A tryptophan on one of the target's helices lay between the two helices of a 63-residue minibinder, in a surface of aromatic and aliphatic side chains edged by acidic ones. The target was a WXG100 family type VII secretion target from Mycobacteriaceae. All structures and outcomes here came from prediction, and no binding was measured.

Target sequence: MKQLTVDTDAALNAAQGVSTDAAELRQELARLEREWQDIAHGWKGSAAGAYTALWEQWHDAATKVVQSVSESAQKLNQAAALYTQQDEESANVVRSASPHLTAEMGL

Starting binder, the first working design: MSFPPFPDDEEEKVEPLRRLIRFFKAAIKEMADNGDDGNVGEIVADLQVIAEEAVKLEKSASS

A model of the two together, with the target as the first chain:
């Protein structure tokens, strides 16, 4: 017993939501980096070293998080598109592909 | 079966990161306004927390 119509609409909305969030985060990070570079150009004191080290640690981690969310958004949109297309195509992907669609566990 | 990202799991990363971006942006503004003055220790302490939280989020994203 499957209720695919409601799940399909929910999946499409969720995939679009994550995709929008990922794009907004990427834009905000780029804006923040520009603001940072504008300020950092003029710093020469000892505080500049501490600020720069913390910026680099933060920016590296934040960039990786945004990258991960972006990759997940692409996978969610691909999965949502497959649900919209056909159930049989999803079954074929499960049967023949190595990647999985569940939280770390196969079905 | 492909590993599926669940939207709720991704939302658990989105809102905290969005908040951390706002905090760092506020810190940048404070640095621009006050620069070399008085608040350096407090700004560094705030940035350390923000950076540590970003690293925690990055570890979660690696799962």
């Amino acid at each position: 017993m499957k209720q695919l119509t409601v799940d399909t609409d929910a999946a499409l909305n969720a995939a679009q939501g994550v995709s929008t969030d990922a794009a907004e985060l990427r834009q905000e990070l780029a804006r923040l980096e520009r603001e940072w570079q504008d300020i950092a150009h003029g710093w020469k004191g000892s505080a500049a070293g501490a600020y720069t080290a913390l910026w680099e640690q933060w920016h590296d981690a934040a960039t990786k998080v945004v990258q991960s969310v972006s990759e997940s958004a692409q996978k969610l949109n691909q999965a949502a598109a497959l649900y919209t297309q056909q159930d049989e195509e999803s079954a074929n992907v499960v049967r023949s592909a190595s990647p999985h669609l569940t939280a770390e566990m196969g079905l | 079966m492909s590993f599926p990202p669940f939207p709720d799991d991704e939302e658990e990363k989105v809102e905290p990161l969005r908040r951390l971006i706002r905090f760092f942006k506020a810190a940048i503004k404070e640095m621009a306004d006050n620069g070399d003055d008085g608040n350096v220790g407090e700004i560094v302490a705030d940035l350390q927390v923000i950076a540590e939280e970003a690293v925690k989020l990055e570890k979660s994203a690696s799962s």

## Trial 1: position 47

After the binder's Leu47 was changed to Ile, predicted affinity was far lower. From the second helix, Leu47 had rested against target Tyr51 and Leu54, whereas the variant could not be placed reliably. Isoleucine has the same volume but branches nearer the backbone, a shape that may have fitted poorly.

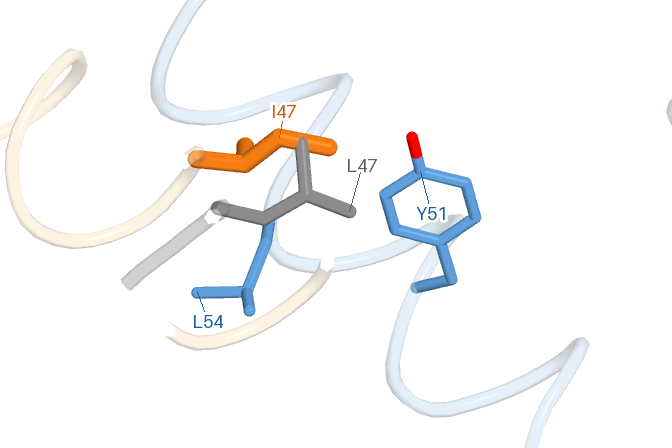
Leu47 to Ile beside target Tyr51 and Leu54, with the old side chain gray, the new one orange and target residues blue. Each close-up shows one of several predicted models, with close polar atoms joined by dashes; the text goes by what most predictions agree on, which may be fewer bonds.

## Trial 2: position 24

Phe24 to Leu amounted to a large downgrade in predicted binding. The ring, on the binder's first helix, had touched target Trp36, Trp55 and Trp58. No dependable complex emerged with leucine, which was probably too small to span three tryptophans.

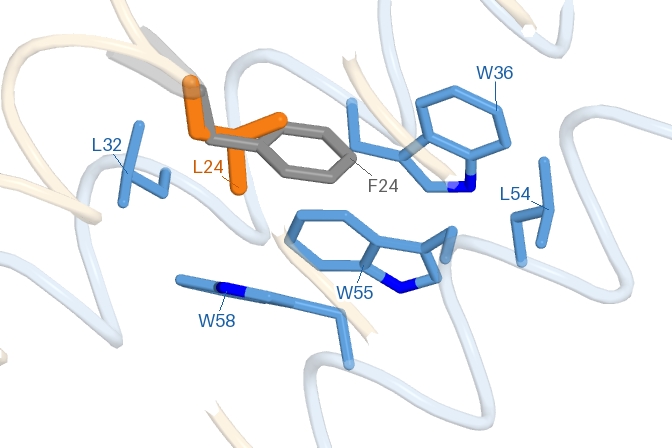
Phe24 to Leu among target Leu32, Trp36, Leu54, Trp55 and Trp58.

## Trial 3: position 50

Ile50 to Leu: a steep predicted regression from the working design. Ile50, in the second helix, had leaned on target Trp58. The variant's placement was uncertain, leaving no contacts to explain the cost of so modest a change.

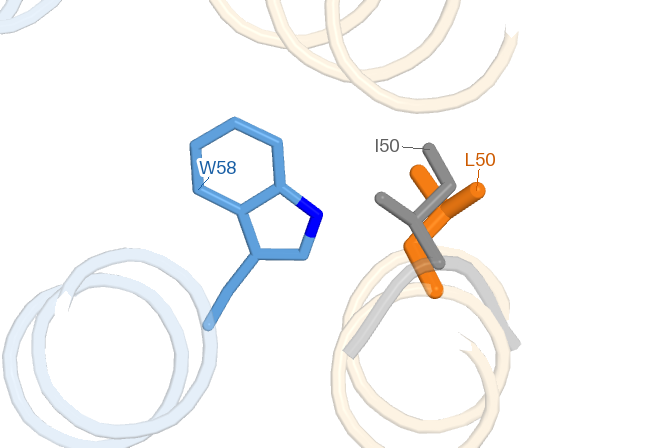
Ile50 to Leu next to target Trp58.

## Trial 4: position 21

With Ile21 changed to Val, modelled engagement of the target was much worse. Ile21 had reached from the first helix to target Glu28, Leu29 and Trp58. The variant found no convincing binding position, perhaps because valine, one carbon shorter, left that space underfilled.

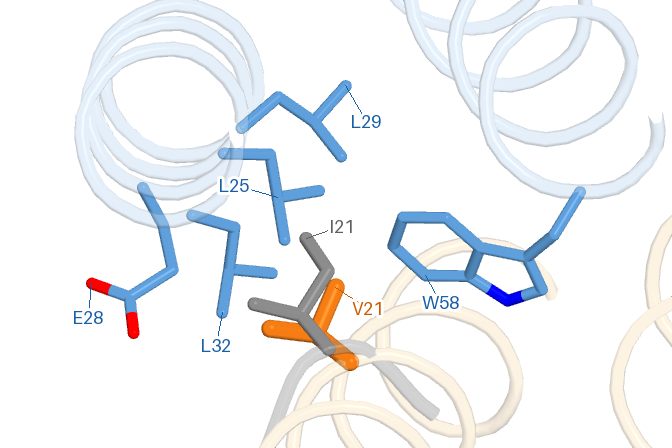
Ile21 to Val with target Leu25, Glu28, Leu29, Leu32 and Trp58.

## Trial 5: position 13

After Lys13 to Glu, computed affinity fell sharply. Lys13, early in the first helix, had lain against target Val69, and the variant could not be docked with confidence. Glutamate offers less hydrocarbon and brings negative charge toward an already acidic target, either of which could have hurt.

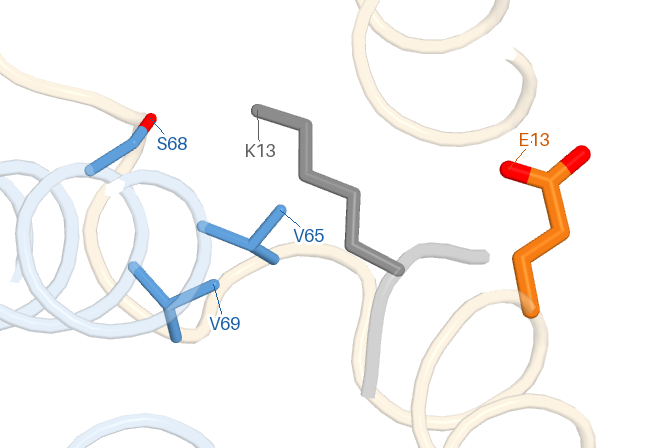
Lys13 to Glu, overlaid on the earlier pose, near target Val65, Ser68 and Val69.

## Trial 6: position 1

Met1 to Pro counted as a downgrade for modelled binding. Neither residue held a lasting contact from the tip of the binder's opening loop. However, binder Pro5 lost target Ser72, Lys75 and Leu76, while binder Val14 gained target Val69. The mutation may have acted indirectly by shifting the loop.

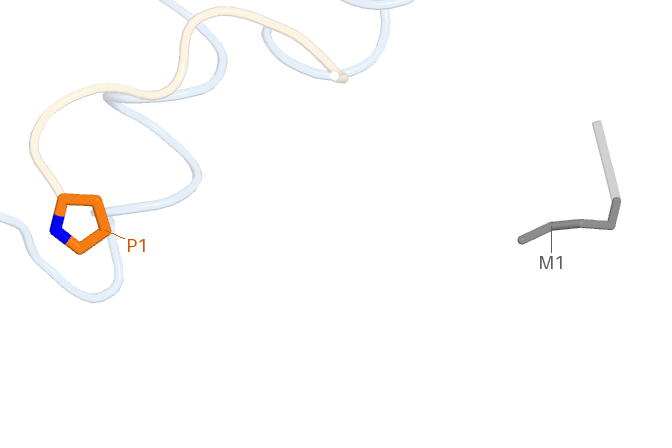
Met1 to Pro, with the old binder overlaid on the new pose and no target residue near enough to draw.

## Trial 7: position 48

Gln48 to Trp: a large regression in predicted binding. Gln48 had met target Leu54 from the second helix. A bulky, rigid indole may have crowded this spot, though the variant gave no trustworthy structure in which to check.

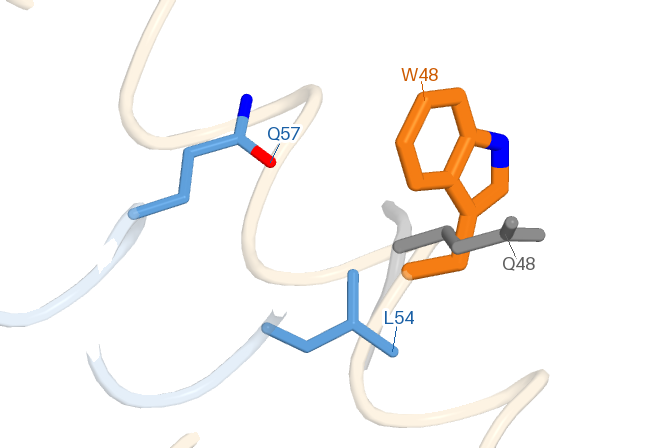
Gln48 to Trp, overlaid on the earlier pose, beside target Leu54 and Gln57.

## Trial 8: position 25

With Lys25 changed to Arg, the target was predicted to be engaged better than by the working design. In the first helix, lysine had touched target Leu32 and formed a salt bridge with Glu35. Arginine kept both, lay along Glu35 and added a salt bridge to target Glu28. Its broad guanidinium group could serve both carboxylates, which plausibly outweighed the nearby positive charge of target Arg31.

Elsewhere, binder Lys13 gained a hydrogen bond to target Ser68, and binder Val14 and Leu17 reached target Val69 and Trp58, respectively. Binder Pro5 lost target Ser72 and Lys75, and binder Glu10 lost target Val18. Arg25 was carried forward.

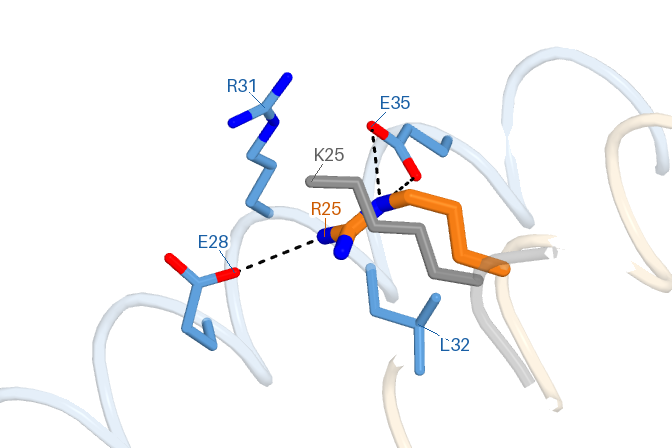
Lys25 to Arg with target Glu28, Arg31, Leu32 and Glu35.

## Trial 9: position 7

After Pro7 to Leu, predicted affinity was about the same. In the working design this loop proline had no persistent partner, whereas leucine reached target Leu76. That peripheral hydrophobic contact apparently added little, and Pro7 stayed.

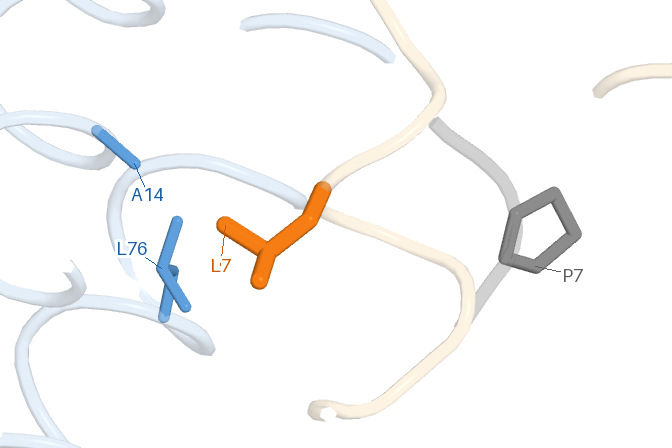
Pro7 to Leu near target Ala14 and Leu76, with the old binder overlaid on the new pose.

## Trial 10: position 10

Glu10 to Ala was a downgrade in computed binding. Glu10, near the start of the first helix, had sat close to the like-charged target Asp21. Alanine removed that pairing but only grazed target Val18, Val69 and Ser72. Binder Lys13 lost target Ser68 and Val69, and binder Ile28 lost target Glu35, so any relief of repulsion seemed to be outweighed.

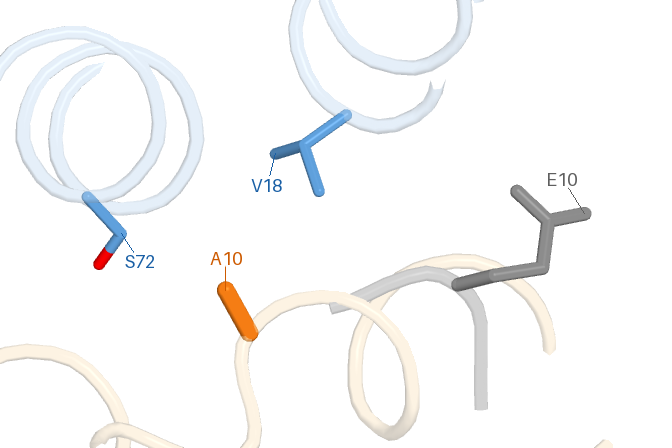
Glu10 to Ala near target Val18 and Ser72, with the old binder overlaid on the new pose.

## Trial 11: position 50

Ile50 to Leu, now alongside Arg25: a predicted improvement on the working design. Leucine only brushed target Trp58, where isoleucine had sat against it. Binder Val40 gained target Ala47, while binder Leu17, Ala32 and Asp36 lost target Trp58, Ile39 and Trp43, respectively.

These contacts did not readily explain the gain. The same mutation had fared very badly with Lys25, so its effect appeared to depend on the rest of the binder. Leu50 joined Arg25 in the working design.

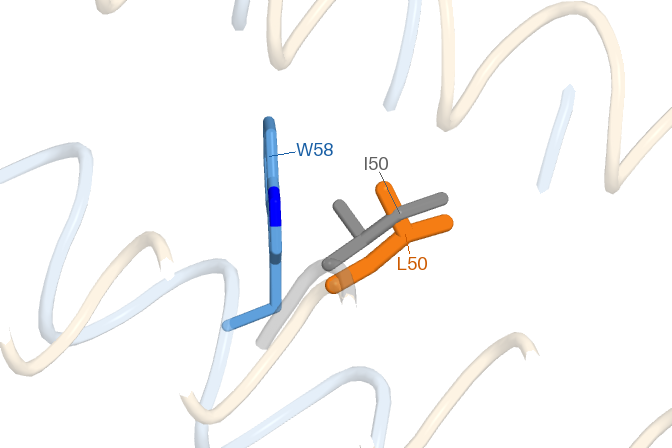
Ile50 to Leu beside target Trp58.

## Trial 12: position 10

With Glu10 changed to Ala in this new background, modelled engagement was worse. Alanine again removed the charge near target Asp21, and this time settled against Val18, but binder Asp9 lost its hydrogen bond to target Ser72. In both backgrounds a nearby hydrogen bond had vanished, suggesting that Glu10 helped position this end of the helix.

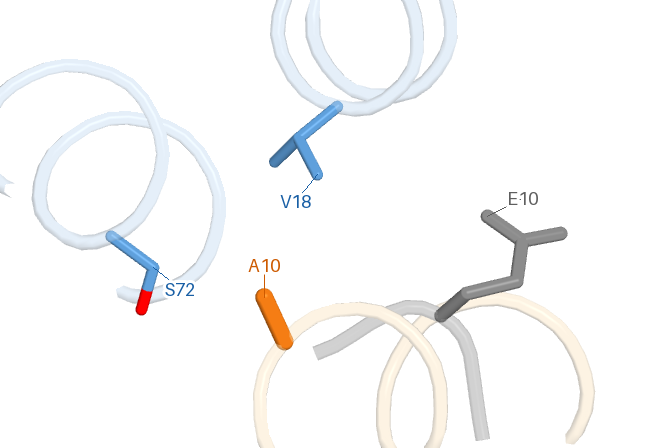
Glu10 to Ala near target Val18 and Ser72, with the old binder overlaid on the new pose.

## Trial 13: position 31

After Met31 to Leu, expected affinity was essentially unchanged. Late in the first helix, both side chains touched target Trp36, Ile39, Trp43 and Tyr51. Leucine seemed an adequate hydrophobic substitute in this largely aromatic pocket, but Met31 was retained.

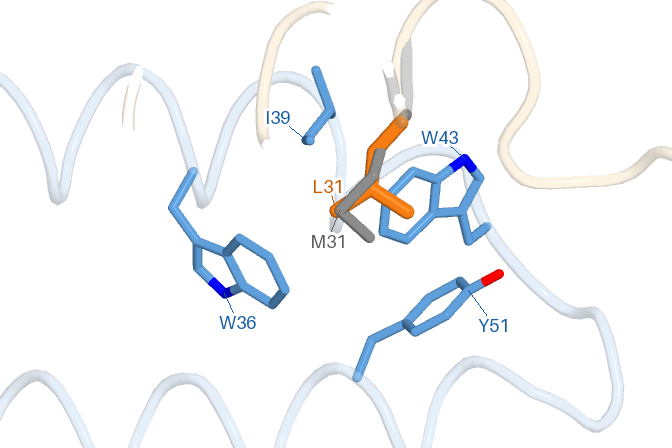
Met31 to Leu among target Trp36, Ile39, Trp43 and Tyr51.

## Trial 14: position 50

Leu50 to Val meant a large downgrade in predicted binding. Valine made fuller contact with target Trp58 than leucine had, and binder Pro4 gained target Ala79, but binder Val40 lost target Ala47. Touching Trp58 was evidently not enough. With Arg25 present, leucine outdid both isoleucine and valine, perhaps because their branching near the backbone altered how the second helix sat.

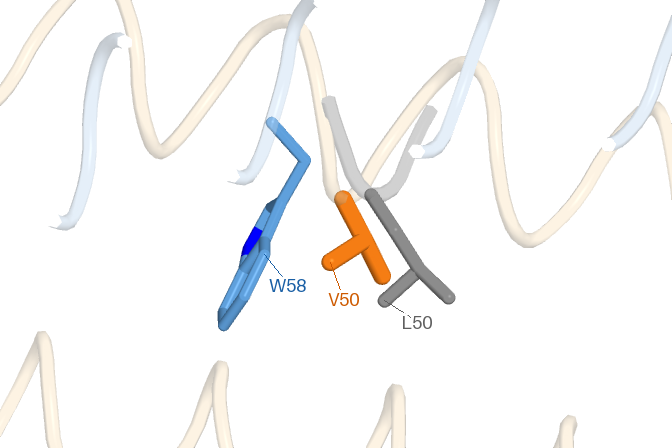
Leu50 to Val beside target Trp58.

## Trial 15: position 47

Leu47 to Val: a severe computed regression. Valine still touched target Tyr51 and Leu54, but binder Phe24 and Met31 both lost target Trp36. Together with the isoleucine result, this suggested that leucine's shape supported the surrounding hydrophobic cluster as well as its direct partners.

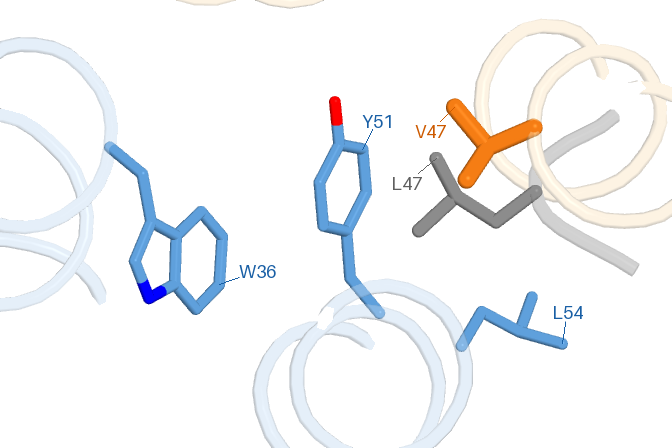
Leu47 to Val with target Trp36, Tyr51 and Leu54.

## Trial 16: position 55

With Val55 changed to Thr, the target was engaged less well in the prediction. Late in the second helix, valine's nonpolar contact with target Gln57 gave way to a hydrogen bond with the same residue. Water competes for such bonds, so this one may not have repaid the loss of a methyl group.

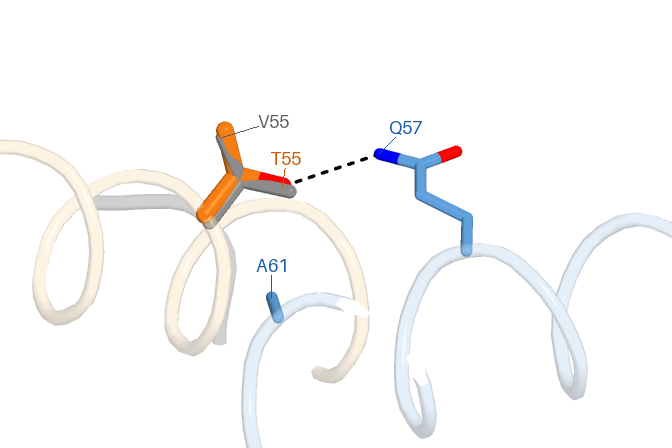
Val55 to Thr near target Gln57 and Ala61.

## Trial 17: position 31

After Met31 to Ile, modelled affinity was much lower. Isoleucine kept target Ile39, Trp43 and Tyr51 but missed Trp36, while binder Glu10 gained target Val18. Methionine and leucine had both reached Trp36, so carrying bulk farther from the backbone probably mattered here.

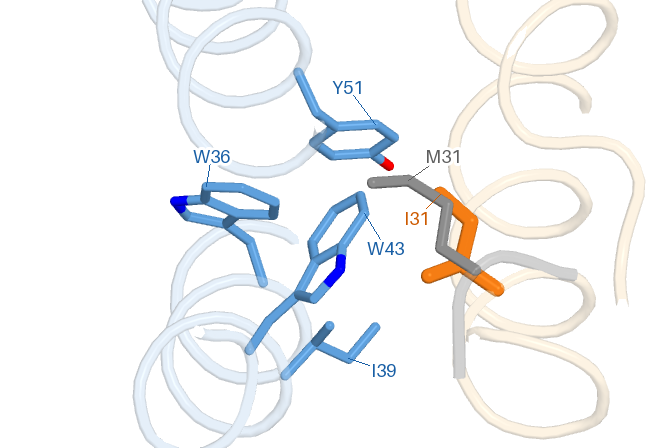
Met31 to Ile among target Trp36, Ile39, Trp43 and Tyr51.

## Trial 18: position 9

Asp9 to Glu registered as a downgrade in predicted binding. At the start of the first helix, aspartate had hydrogen-bonded to target Ser72, whereas the longer glutamate found no stable partner. Binder Glu10 took over Ser72 and left target Asp21, and binder Pro4 and Pro5 gained target Ala79 and Lys75, respectively. Those changes looked helpful, so the contacts did not fully explain the decline.

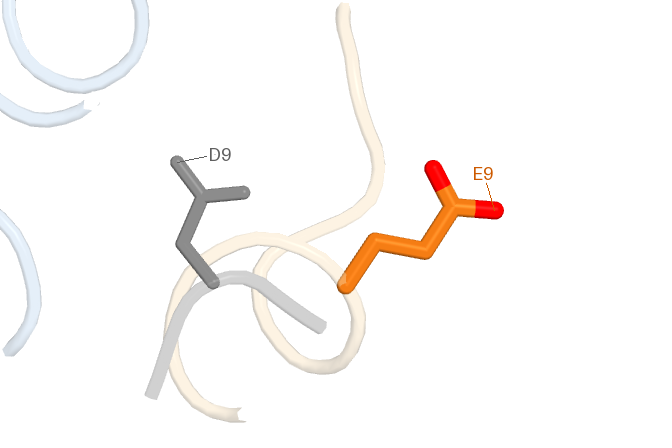
Asp9 to Glu, with the old binder overlaid on the new pose and no target residue near enough to draw.

## What the predictions favored

The best design carried Lys25 to Arg and Ile50 to Leu. It was predicted to bind far better than the starting binder, with a confidently modelled interface.

Final sequence: MSFPPFPDDEEEKVEPLRRLIRFFRAAIKEMADNGDDGNVGEIVADLQVLAEEAVKLEKSASS

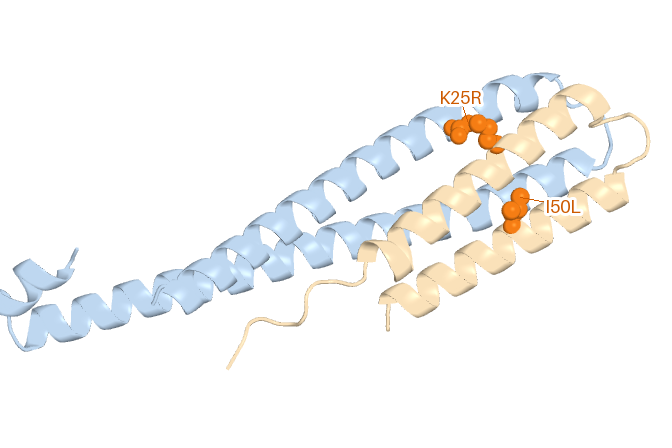
The final complex, with the target pale blue, the binder pale orange and the changed side chains, Arg25 and Leu50, as orange spheres.

The predictions favored a closely fitted hydrophobic center: an aromatic ring at binder position 24 against target Trp36, Trp55 and Trp58, isoleucine at 21 against target Leu29 and Trp58, and leucine at 47 against target Tyr51 and Leu54. Binder position 31 accepted methionine or leucine, both of which reached target Trp36. Leucine was preferred at 50, but only once Arg25 was present.

Around that center, they favored arginine at binder position 25 between target Glu28 and Glu35, lysine at 13 by target Ser68 and Val69, aspartate at 9 for target Ser72, glutamate at 10, and valine at 55 against target Gln57. Binder Arg18 also paired with target Asp21 and Glu24, though it was never varied.

The changes to avoid, by these predictions, were smaller side chains at binder positions 10, 21, 24 and 50, branching next to the backbone at 31 and 47, glutamate at 9 or 13, tryptophan at 48, threonine at 55 and proline at 1.